# A minibinder against a STAS/SEC14 domain-containing protein

The target, from a Cytophagales bacterium: MVEEGFCIMQIIRDDEYAAVVYCPDTKCVQVRWNNGEGPGQREVFDQILQLIQERPTFTYIADIREQGVVSDVSRGWMETELLPVAIMSGLKKVAVVVEEEIFKQFFRQPAHPPLTQSPQYLEFRYMYSLEEAQTWATEVYNYYDGRVSHVA

The starting binder, 67 residues long: NKFNFDFDEEEKEYMIDFLIELGPKSGAYAVKLAKENGQYELALRLIEAAIDKYPEDGIEMLEKFLQ

Predicted complex (target, then binder):
Amino acid sequence: MVEEGFCIMQIIRDDEYAAVVYCPDTKCVQVRWNNGEGPGQREVFDQILQLIQERPTFTYIADIREQGVVSDVSRGWMETELLPVAIMSGLKKVAVVVEEEIFKQFFRQPAHPPLTQSPQYLEFRYMYSLEEAQTWATEVYNYYDGRVSHVA
Amino acid sequence: NKFNFDFDEEEKEYMIDFLIELGPKSGAYAVKLAKENGQYELALRLIEAAIDKYPEDGIEMLEKFLQ
């Protein structure tokens, strides 16, 4: 994670449930969810909500490839709590990194309108690699001009 | 100050519509966040939109807000 193509990261948490890091240079919160079981998953989620509120954050990356299938409970936390916190905090990008074959097998069409009425203020994307998400996180978002800075 | 509340009116209208469309649980959470951060006008606008879309939940939000 820290080894390839991403900035200096502050380790917020690294335990059986998740690795949570914050990159101040790109204002990015990046989470890799591990396959640990138990109440610690809720604790990690609460910490992520707090982190997004307390530090300048433009991008949130959730890597769920180790978890596999996204549970209804986790989807509920995202819709009920993360999305309100994100939009009220001024976050611009949410990337969820999924395992491609598993995701296509269990994919459900998002019920919420952000992608269809995606405002220029918050974008939500599913992606198949951490590198894609990190590249997207570094792109300069220019709402009024629609320009995207691409670094090769 | 945990949130960025420097939104213009168009941004606020979008935010309200987005949060209420997510459903009453998301709307209630947004009302709570707005109130905790002193954004009482935003909280009341969220409640108004909630009452319009899901009246019973919206009224409950108003009752809790007034406590």

The site centers on a helical stretch of the target, E79 to S89, flanked by Q53 and by a loop bearing P119 and Y121. The binder meets it with an N-terminal loop and its first two helices. All structures and outcomes here are model predictions, plausible but never checked by experiment. Each variant is made from the working design, the best so far, and compared with it.

## The N-terminal loop and the adjoining helices

The first variant is F3Y/F7M/E21D/L22Y. In the binder's loop, F3 lies against target Q53, M88 and S89, and F7 against M88. On helix 1, L22 meets target L83, while E21 has no steady partner. The set is predicted to be a large loss for binding. No reliable pose emerges, and the cause cannot be assigned to any one replacement.

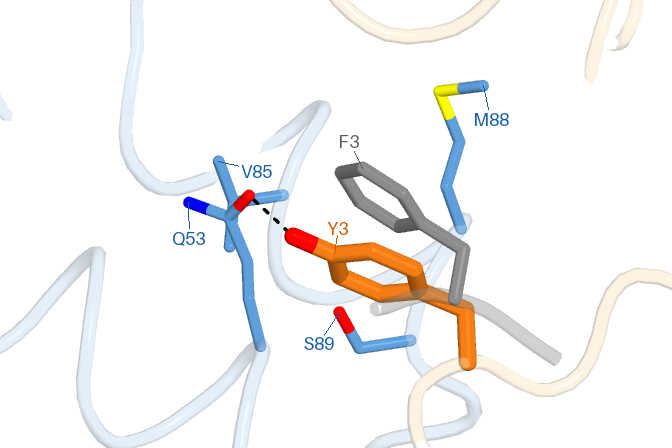
F3Y beside target Q53, V85, M88 and S89, with the old side chain gray, the new one orange and the target's residues blue. Here and below, any dashes link polar atoms that lie close in one sampled model; the discussion ignores those that don't recur across predictions.

F7N/L19M alters the loop's F7 and helix 1's L19, which rests on target P84, I87 and M88. The computed verdict on binding is strongly unfavorable, and the complex is no longer modelled with confidence. A polar amide and a more flexible chain may both suit this nonpolar surface poorly.

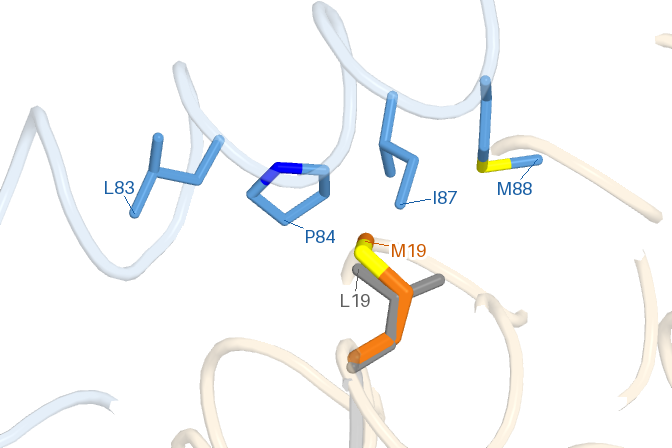
L19M, overlaid on the working design's pose, near target L83, P84, I87 and M88.

K2H/E21N/A30L/L42Y changes the free E21 and three marginal contacts: loop residue K2 grazes target Q53 and E54, while A30 (helix 2) and L42 (helix 3) graze target M88. Affinity is estimated to be far below the working design's. The binder finds no dependable placement, possibly because larger side chains crowd the space around M88.

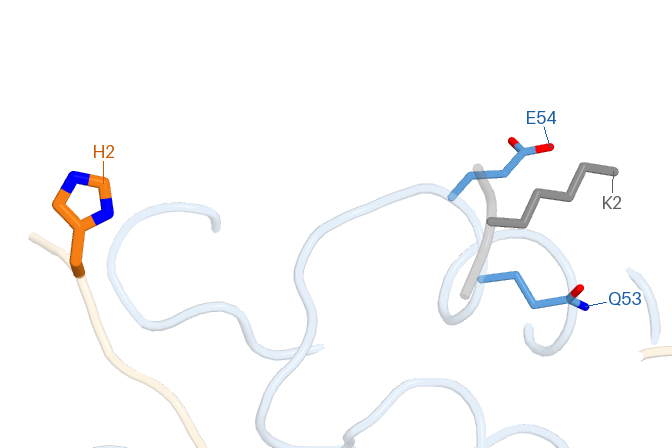
K2H, overlaid on the working design's pose, near target Q53 and E54.

F3Y/E10I/L22R/Y29R revisits F3 and L22, and adds helix 1's E10, which has no steady contact, and helix 2's Y29, which lies on target E81 and P84. With these replacements, predicted binding drops sharply and the pose becomes uncertain. Arginine may be a poor substitute where leucine and tyrosine covered nonpolar surface.

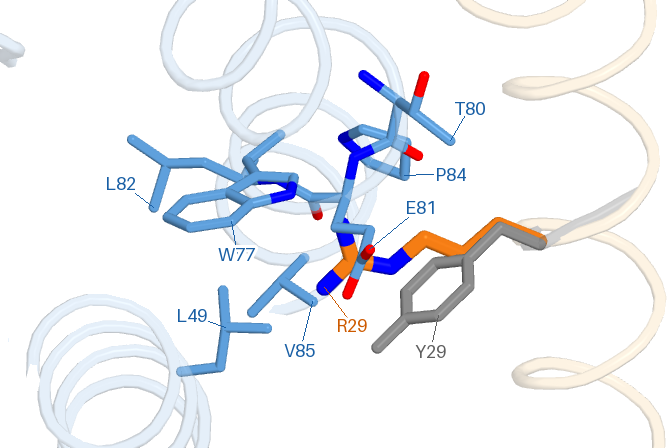
Y29R, overlaid on the working design's pose, near target T80, E81, P84 and V85.

F7E/L22F replaces the binder's contacts with target M88 and L83, respectively. Compared with the working design, it is predicted to reduce affinity greatly. No trustworthy pose remains. A charge beside methionine, or a ring in leucine's place, could be responsible.

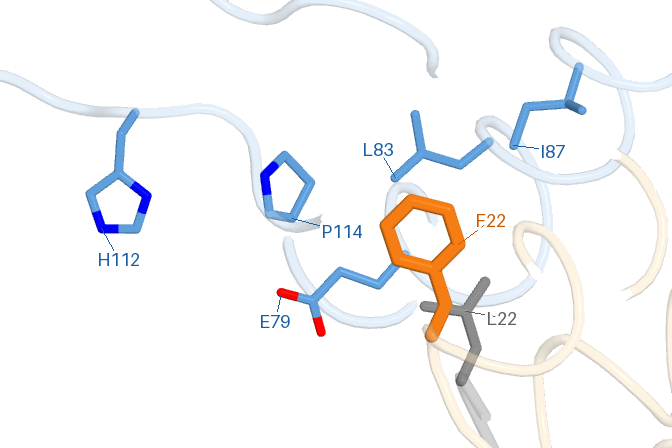
L22F near target E79, L83, I87, H112 and P114.

E11I/Y29R changes helix 1's E11, which leans on target Y121, along with Y29 over target E81 and P84. The model reads this as a heavy loss for binding and cannot settle on a pose. Although arginine could in principle pair with E81, neither variant carrying Y29R suggests a benefit.

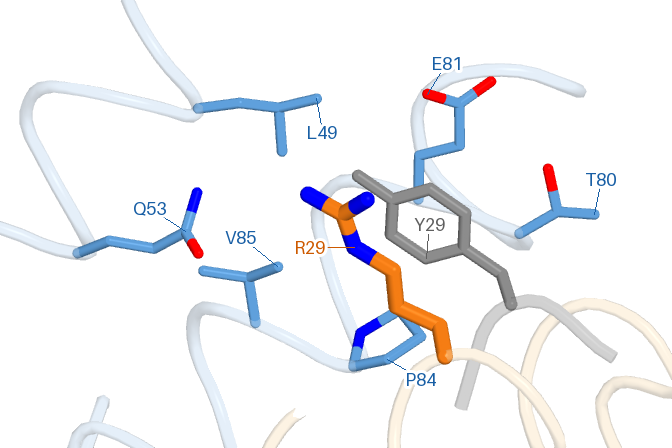
Y29R near target Q53, T80, E81, P84 and V85.

## The helix faces over target P84 and I87

F18W/L22Y enlarges two helix 1 residues, which touch target I87 and L83, respectively. The predicted verdict is unfavorable. W18 now also reaches target L83 and Y22 reaches E79, but binder F7 and L19 lose target M88. The larger rings may lever the binder away from that methionine.

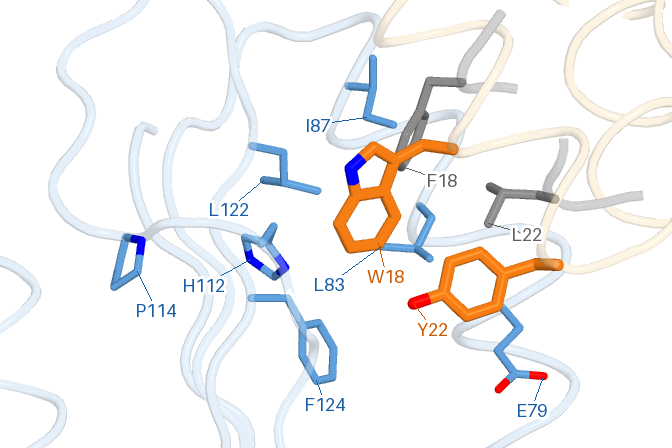
F18W and L22Y near target E79, L83, I87 and L122.

F7V/S26A shrinks the loop residue on target M88 and removes a helix 2 hydroxyl, at a position hydrogen-bonded to the backbone of target E79. Estimated affinity is higher than the working design's, and this variant takes its place. V7 makes no steady contact, but A26 settles on target T80 and P84, and binder K25 also meets T80. Close nonpolar packing may be worth more here than the hydrogen bond.

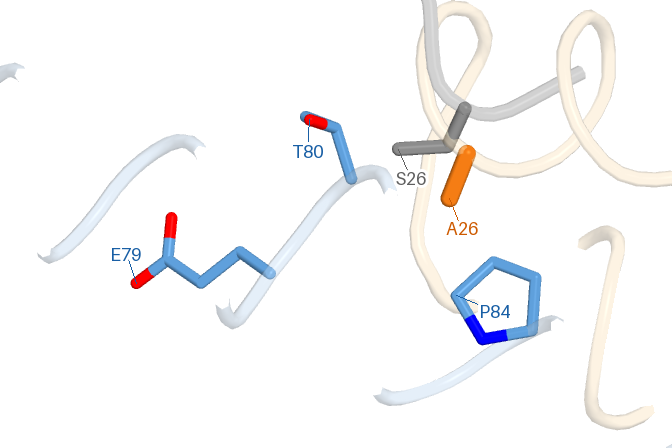
S26A near target E79, T80 and P84.

A26S/A30S adds hydroxyls to helix 2, where A26 sits on target T80 and P84, and A30 grazes P84 and M88. Predicted binding goes down. Both serines make only glancing contact, and gains elsewhere do not compensate: binder E11 forms a salt bridge with target K92, and binder L33 reaches P84. The hydroxyls probably give up water without finding good partners.

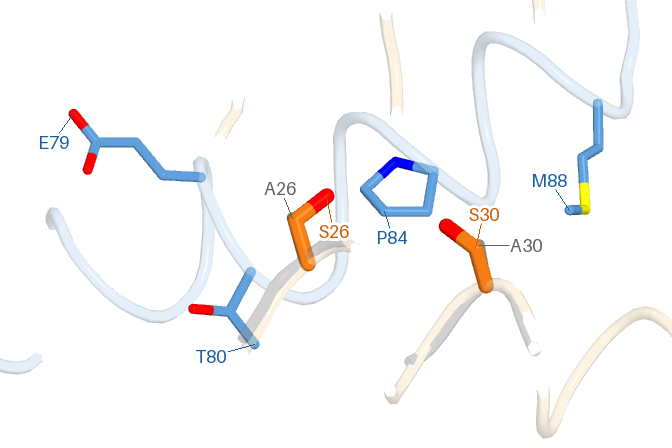
A26S and A30S near target E79, T80, P84 and M88.

V7F/Y14V/F18L/L42F restores the loop's phenylalanine in place of the unengaged V7. It also trims helix 1's Y14, on target Y121, and F18, on target I87 and L122, and enlarges L42 at the fringe of target M88. The set is predicted to enhance affinity and becomes the working design. V14 and L18 keep their predecessors' partners, F7 meets target G90, F42 engages M88, and binder Y29 gains V85. A slimmer helix 1 and fuller cover of M88 may both contribute.

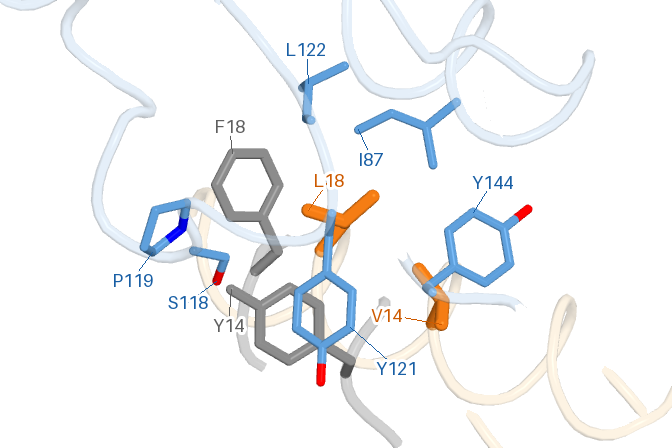
F18L and Y14V near target I87, P119, Y121 and L122.

L19D/E21F/L33M/A34G touches both helices. L19 rests on target P84 and I87, and E21 skims Q117; on helix 2, L33 covers target V85 and M88, and A34 skims M88. This is modelled as a severe loss for binding, with no credible pose. Aspartate would bury a charge against nonpolar residues, and glycine may loosen the helix.

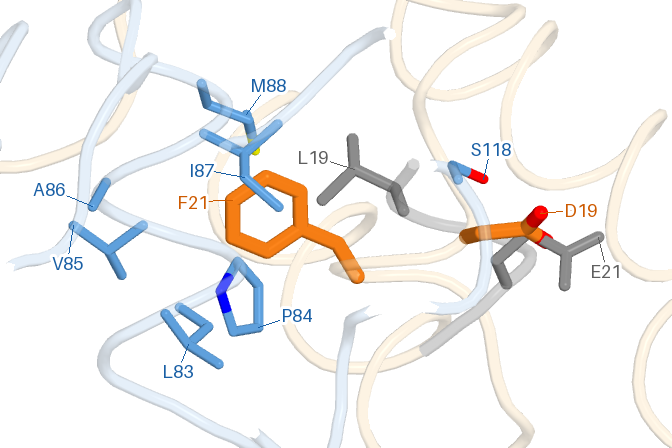
L19D and E21F, overlaid on the working design's pose, near target P84, I87, M88 and S118.

E10F/L18I changes the unpartnered E10 and the leucine on target I87 and L122. The computed verdict is unfavorable. F10 finds target Y121 and I18 keeps both partners, but binder F3 loses target V85 and binder L22 loses P84. A contact gained at the edge may come at the expense of central packing.

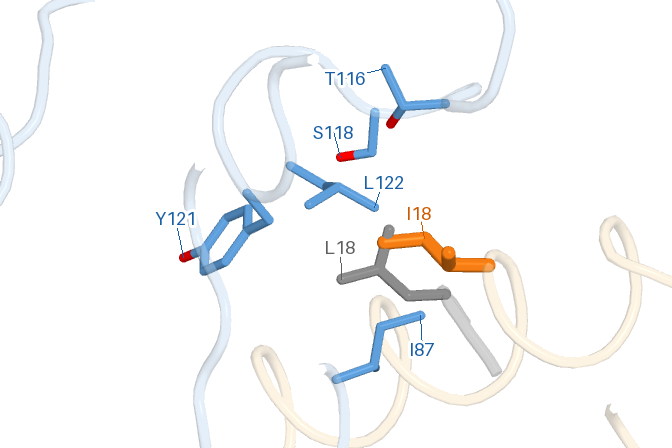
L18I near target I87, S118, Y121 and L122.

## The surroundings of target M88 and the rim

F3W/F7E/L19F/L33I replaces four nonpolar contacts: F3 on target Q53, V85, M88 and S89, F7 on G90, L19 on P84 and I87, and L33 on V85 and M88. Affinity is estimated to fall far short of the working design's. The pose is unresolved, so added bulk and the new charge both remain suspects.

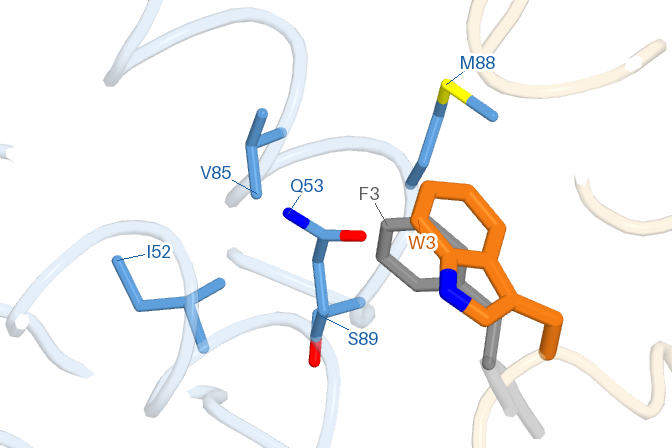
F3W, overlaid on the working design's pose, near target Q53, V85, M88 and S89.

F5I/F7L/V14K/A30I alters the loop's F5, on target M88, and F7, on G90, together with V14, on target Y121, and A30, barely touching P84 and M88. Predicted binding declines steeply. The binder shifts: I30 presses on target P84, V85 and M88, I5 and K14 keep their partners, and L7 disengages. Binder M15 gains target M88, but F3 loses V85 and S89, and L19 loses I87. Isoleucine at position 30 may act as a wedge.

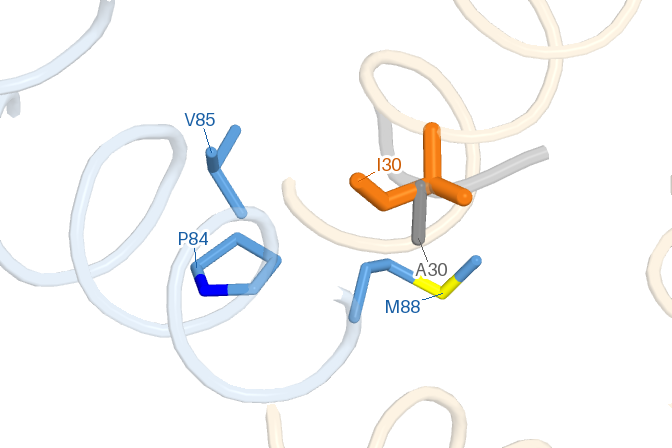
A30I near target P84, V85 and M88.

E10D/E21G shortens two helix 1 glutamates, the first without a steady partner and the second just brushing target Q117. The pair is predicted to reduce affinity. Neither new residue holds a contact, and target M88 exchanges binder F5 for M15. The contacts explain little; aspartate and glycine both form helices less readily than glutamate, which may matter.

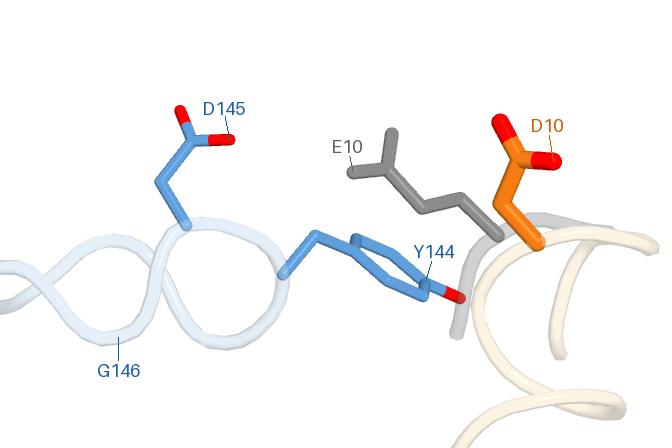
E10D near target Y144, D145 and G146.

A26H/L33V changes helix 2 where A26 meets target P84 and L33 covers V85 and M88. For predicted binding, it is a non-event, and the working design stays. H26 keeps P84 and hydrogen-bonds to the backbone of target E79, while V33 retains only V85. Binder F5 moves from target M88 to E54, R55 and P56; binder L22 loses P84 and K25 loses T80. Gains and losses seem to cancel.

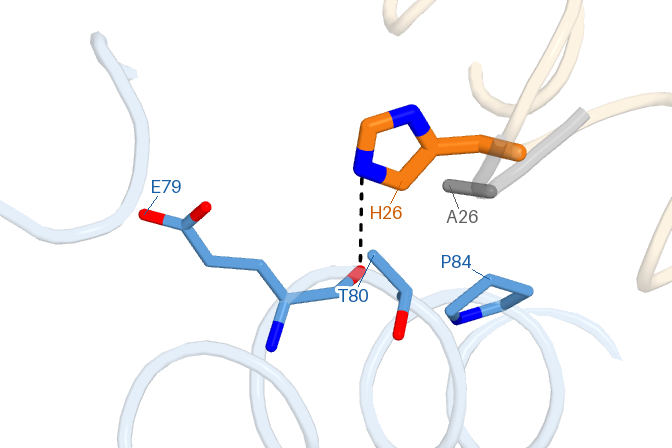
A26H near target E79, T80 and P84.

F3Q/L18I replaces the ring on target Q53, V85, M88 and S89 and the leucine on target I87 and L122. The computed verdict is neutral, and the variant is set aside. Q3 only grazes Q53 and S89, and I18 trades L122 for Y121. Binder M15 gains target M88 as Y29 loses V85. Despite its broad contacts, the ring at position 3 appears dispensable in this setting.

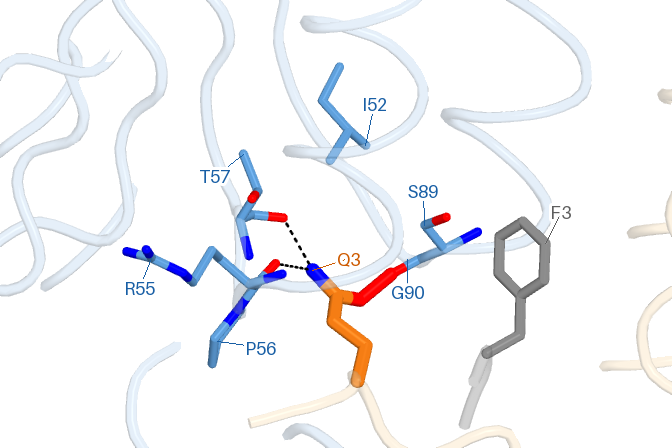
F3Q, with the earlier binder overlaid on the variant's pose, near target R55, P56, S89 and G90.

A34L/F65Y enlarges the helix 2 alanine at the edge of target M88 and adds a hydroxyl to helix 4's F65, which has no steady target contact. Estimated affinity exceeds the working design's, and both replacements are kept. L34 packs against M88, while Y65 stays clear of the target. Binder A30 gains target M88, A26 gains T80 and F7 gains S89, whereas F3 loses S89, F5 loses M88 and Y29 loses P84. Better enclosure of the methionine is the likely reason, though an indirect effect of Y65 is not excluded.

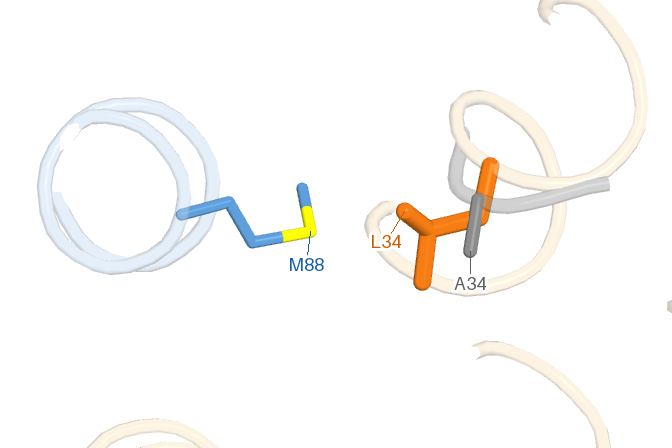
A34L beside target M88.

F7Y/I16V modifies the loop ring on target S89 and G90 and a helix 1 residue with no steady partner. Predicted binding goes down. Y7 hydrogen-bonds to the backbone of target M88 in place of the earlier packing, V16 stays unengaged, and binder K2 loses target Q53. The bond may not repay the lost packing, or valine may weaken the binder's own fold.

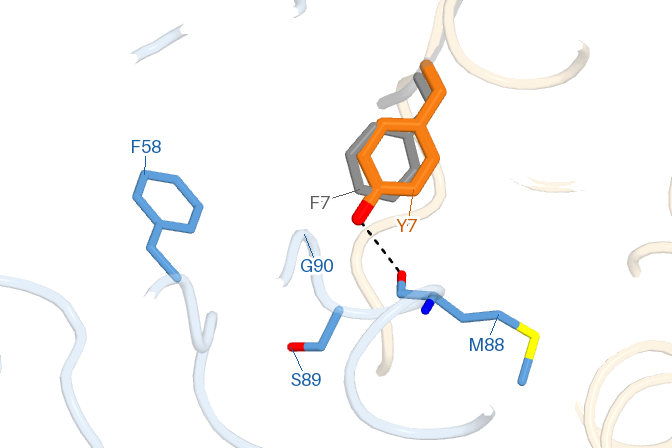
F7Y near target F58, M88, S89 and G90.

## What the target asks of a binder

The best design carries Y14V/F18L/S26A/A34L/L42F/F65Y, with F7 restored. Its interface is modelled with confidence, and it is predicted to bind far better than the start.

Its sequence: NKFNFDFDEEEKEVMIDLLIELGPKAGAYAVKLLKENGQYEFALRLIEAAIDKYPEDGIEMLEKYLQ

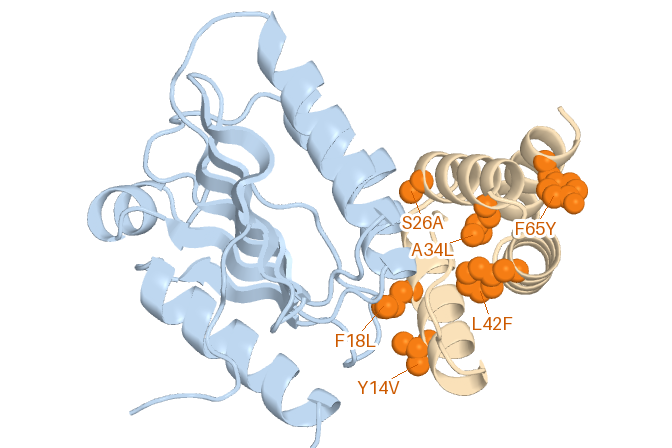
The whole final complex, with the target pale blue, the binder pale orange and side chains that differ from the start as orange spheres.

The predictions favor close nonpolar packing around target P84, I87 and M88, although replacements came in groups and individual credit is uncertain. On helix 1, they favor leucines at 18, 19 and 22, which join M15 around target I87, and valine at 14 against target Y121. On helix 2, they favor alanines at 26 and 30, tyrosine at 29 over target E81 and V85, and leucine at 34 on M88. In the loop, F7 covers target S89 and G90, F5 lies along E54 to P56, and K2 and the F3 backbone hydrogen-bond to target Q50 and Q53, respectively.

The predictions disfavor variants with rings or charges at binder positions 19 and 22, arginine at 29, bulk at 30, serines at 26 and 30, or polar side chains at 7. On this surface, a snug fit is expected to count for more than added bulk or an extra hydrogen bond.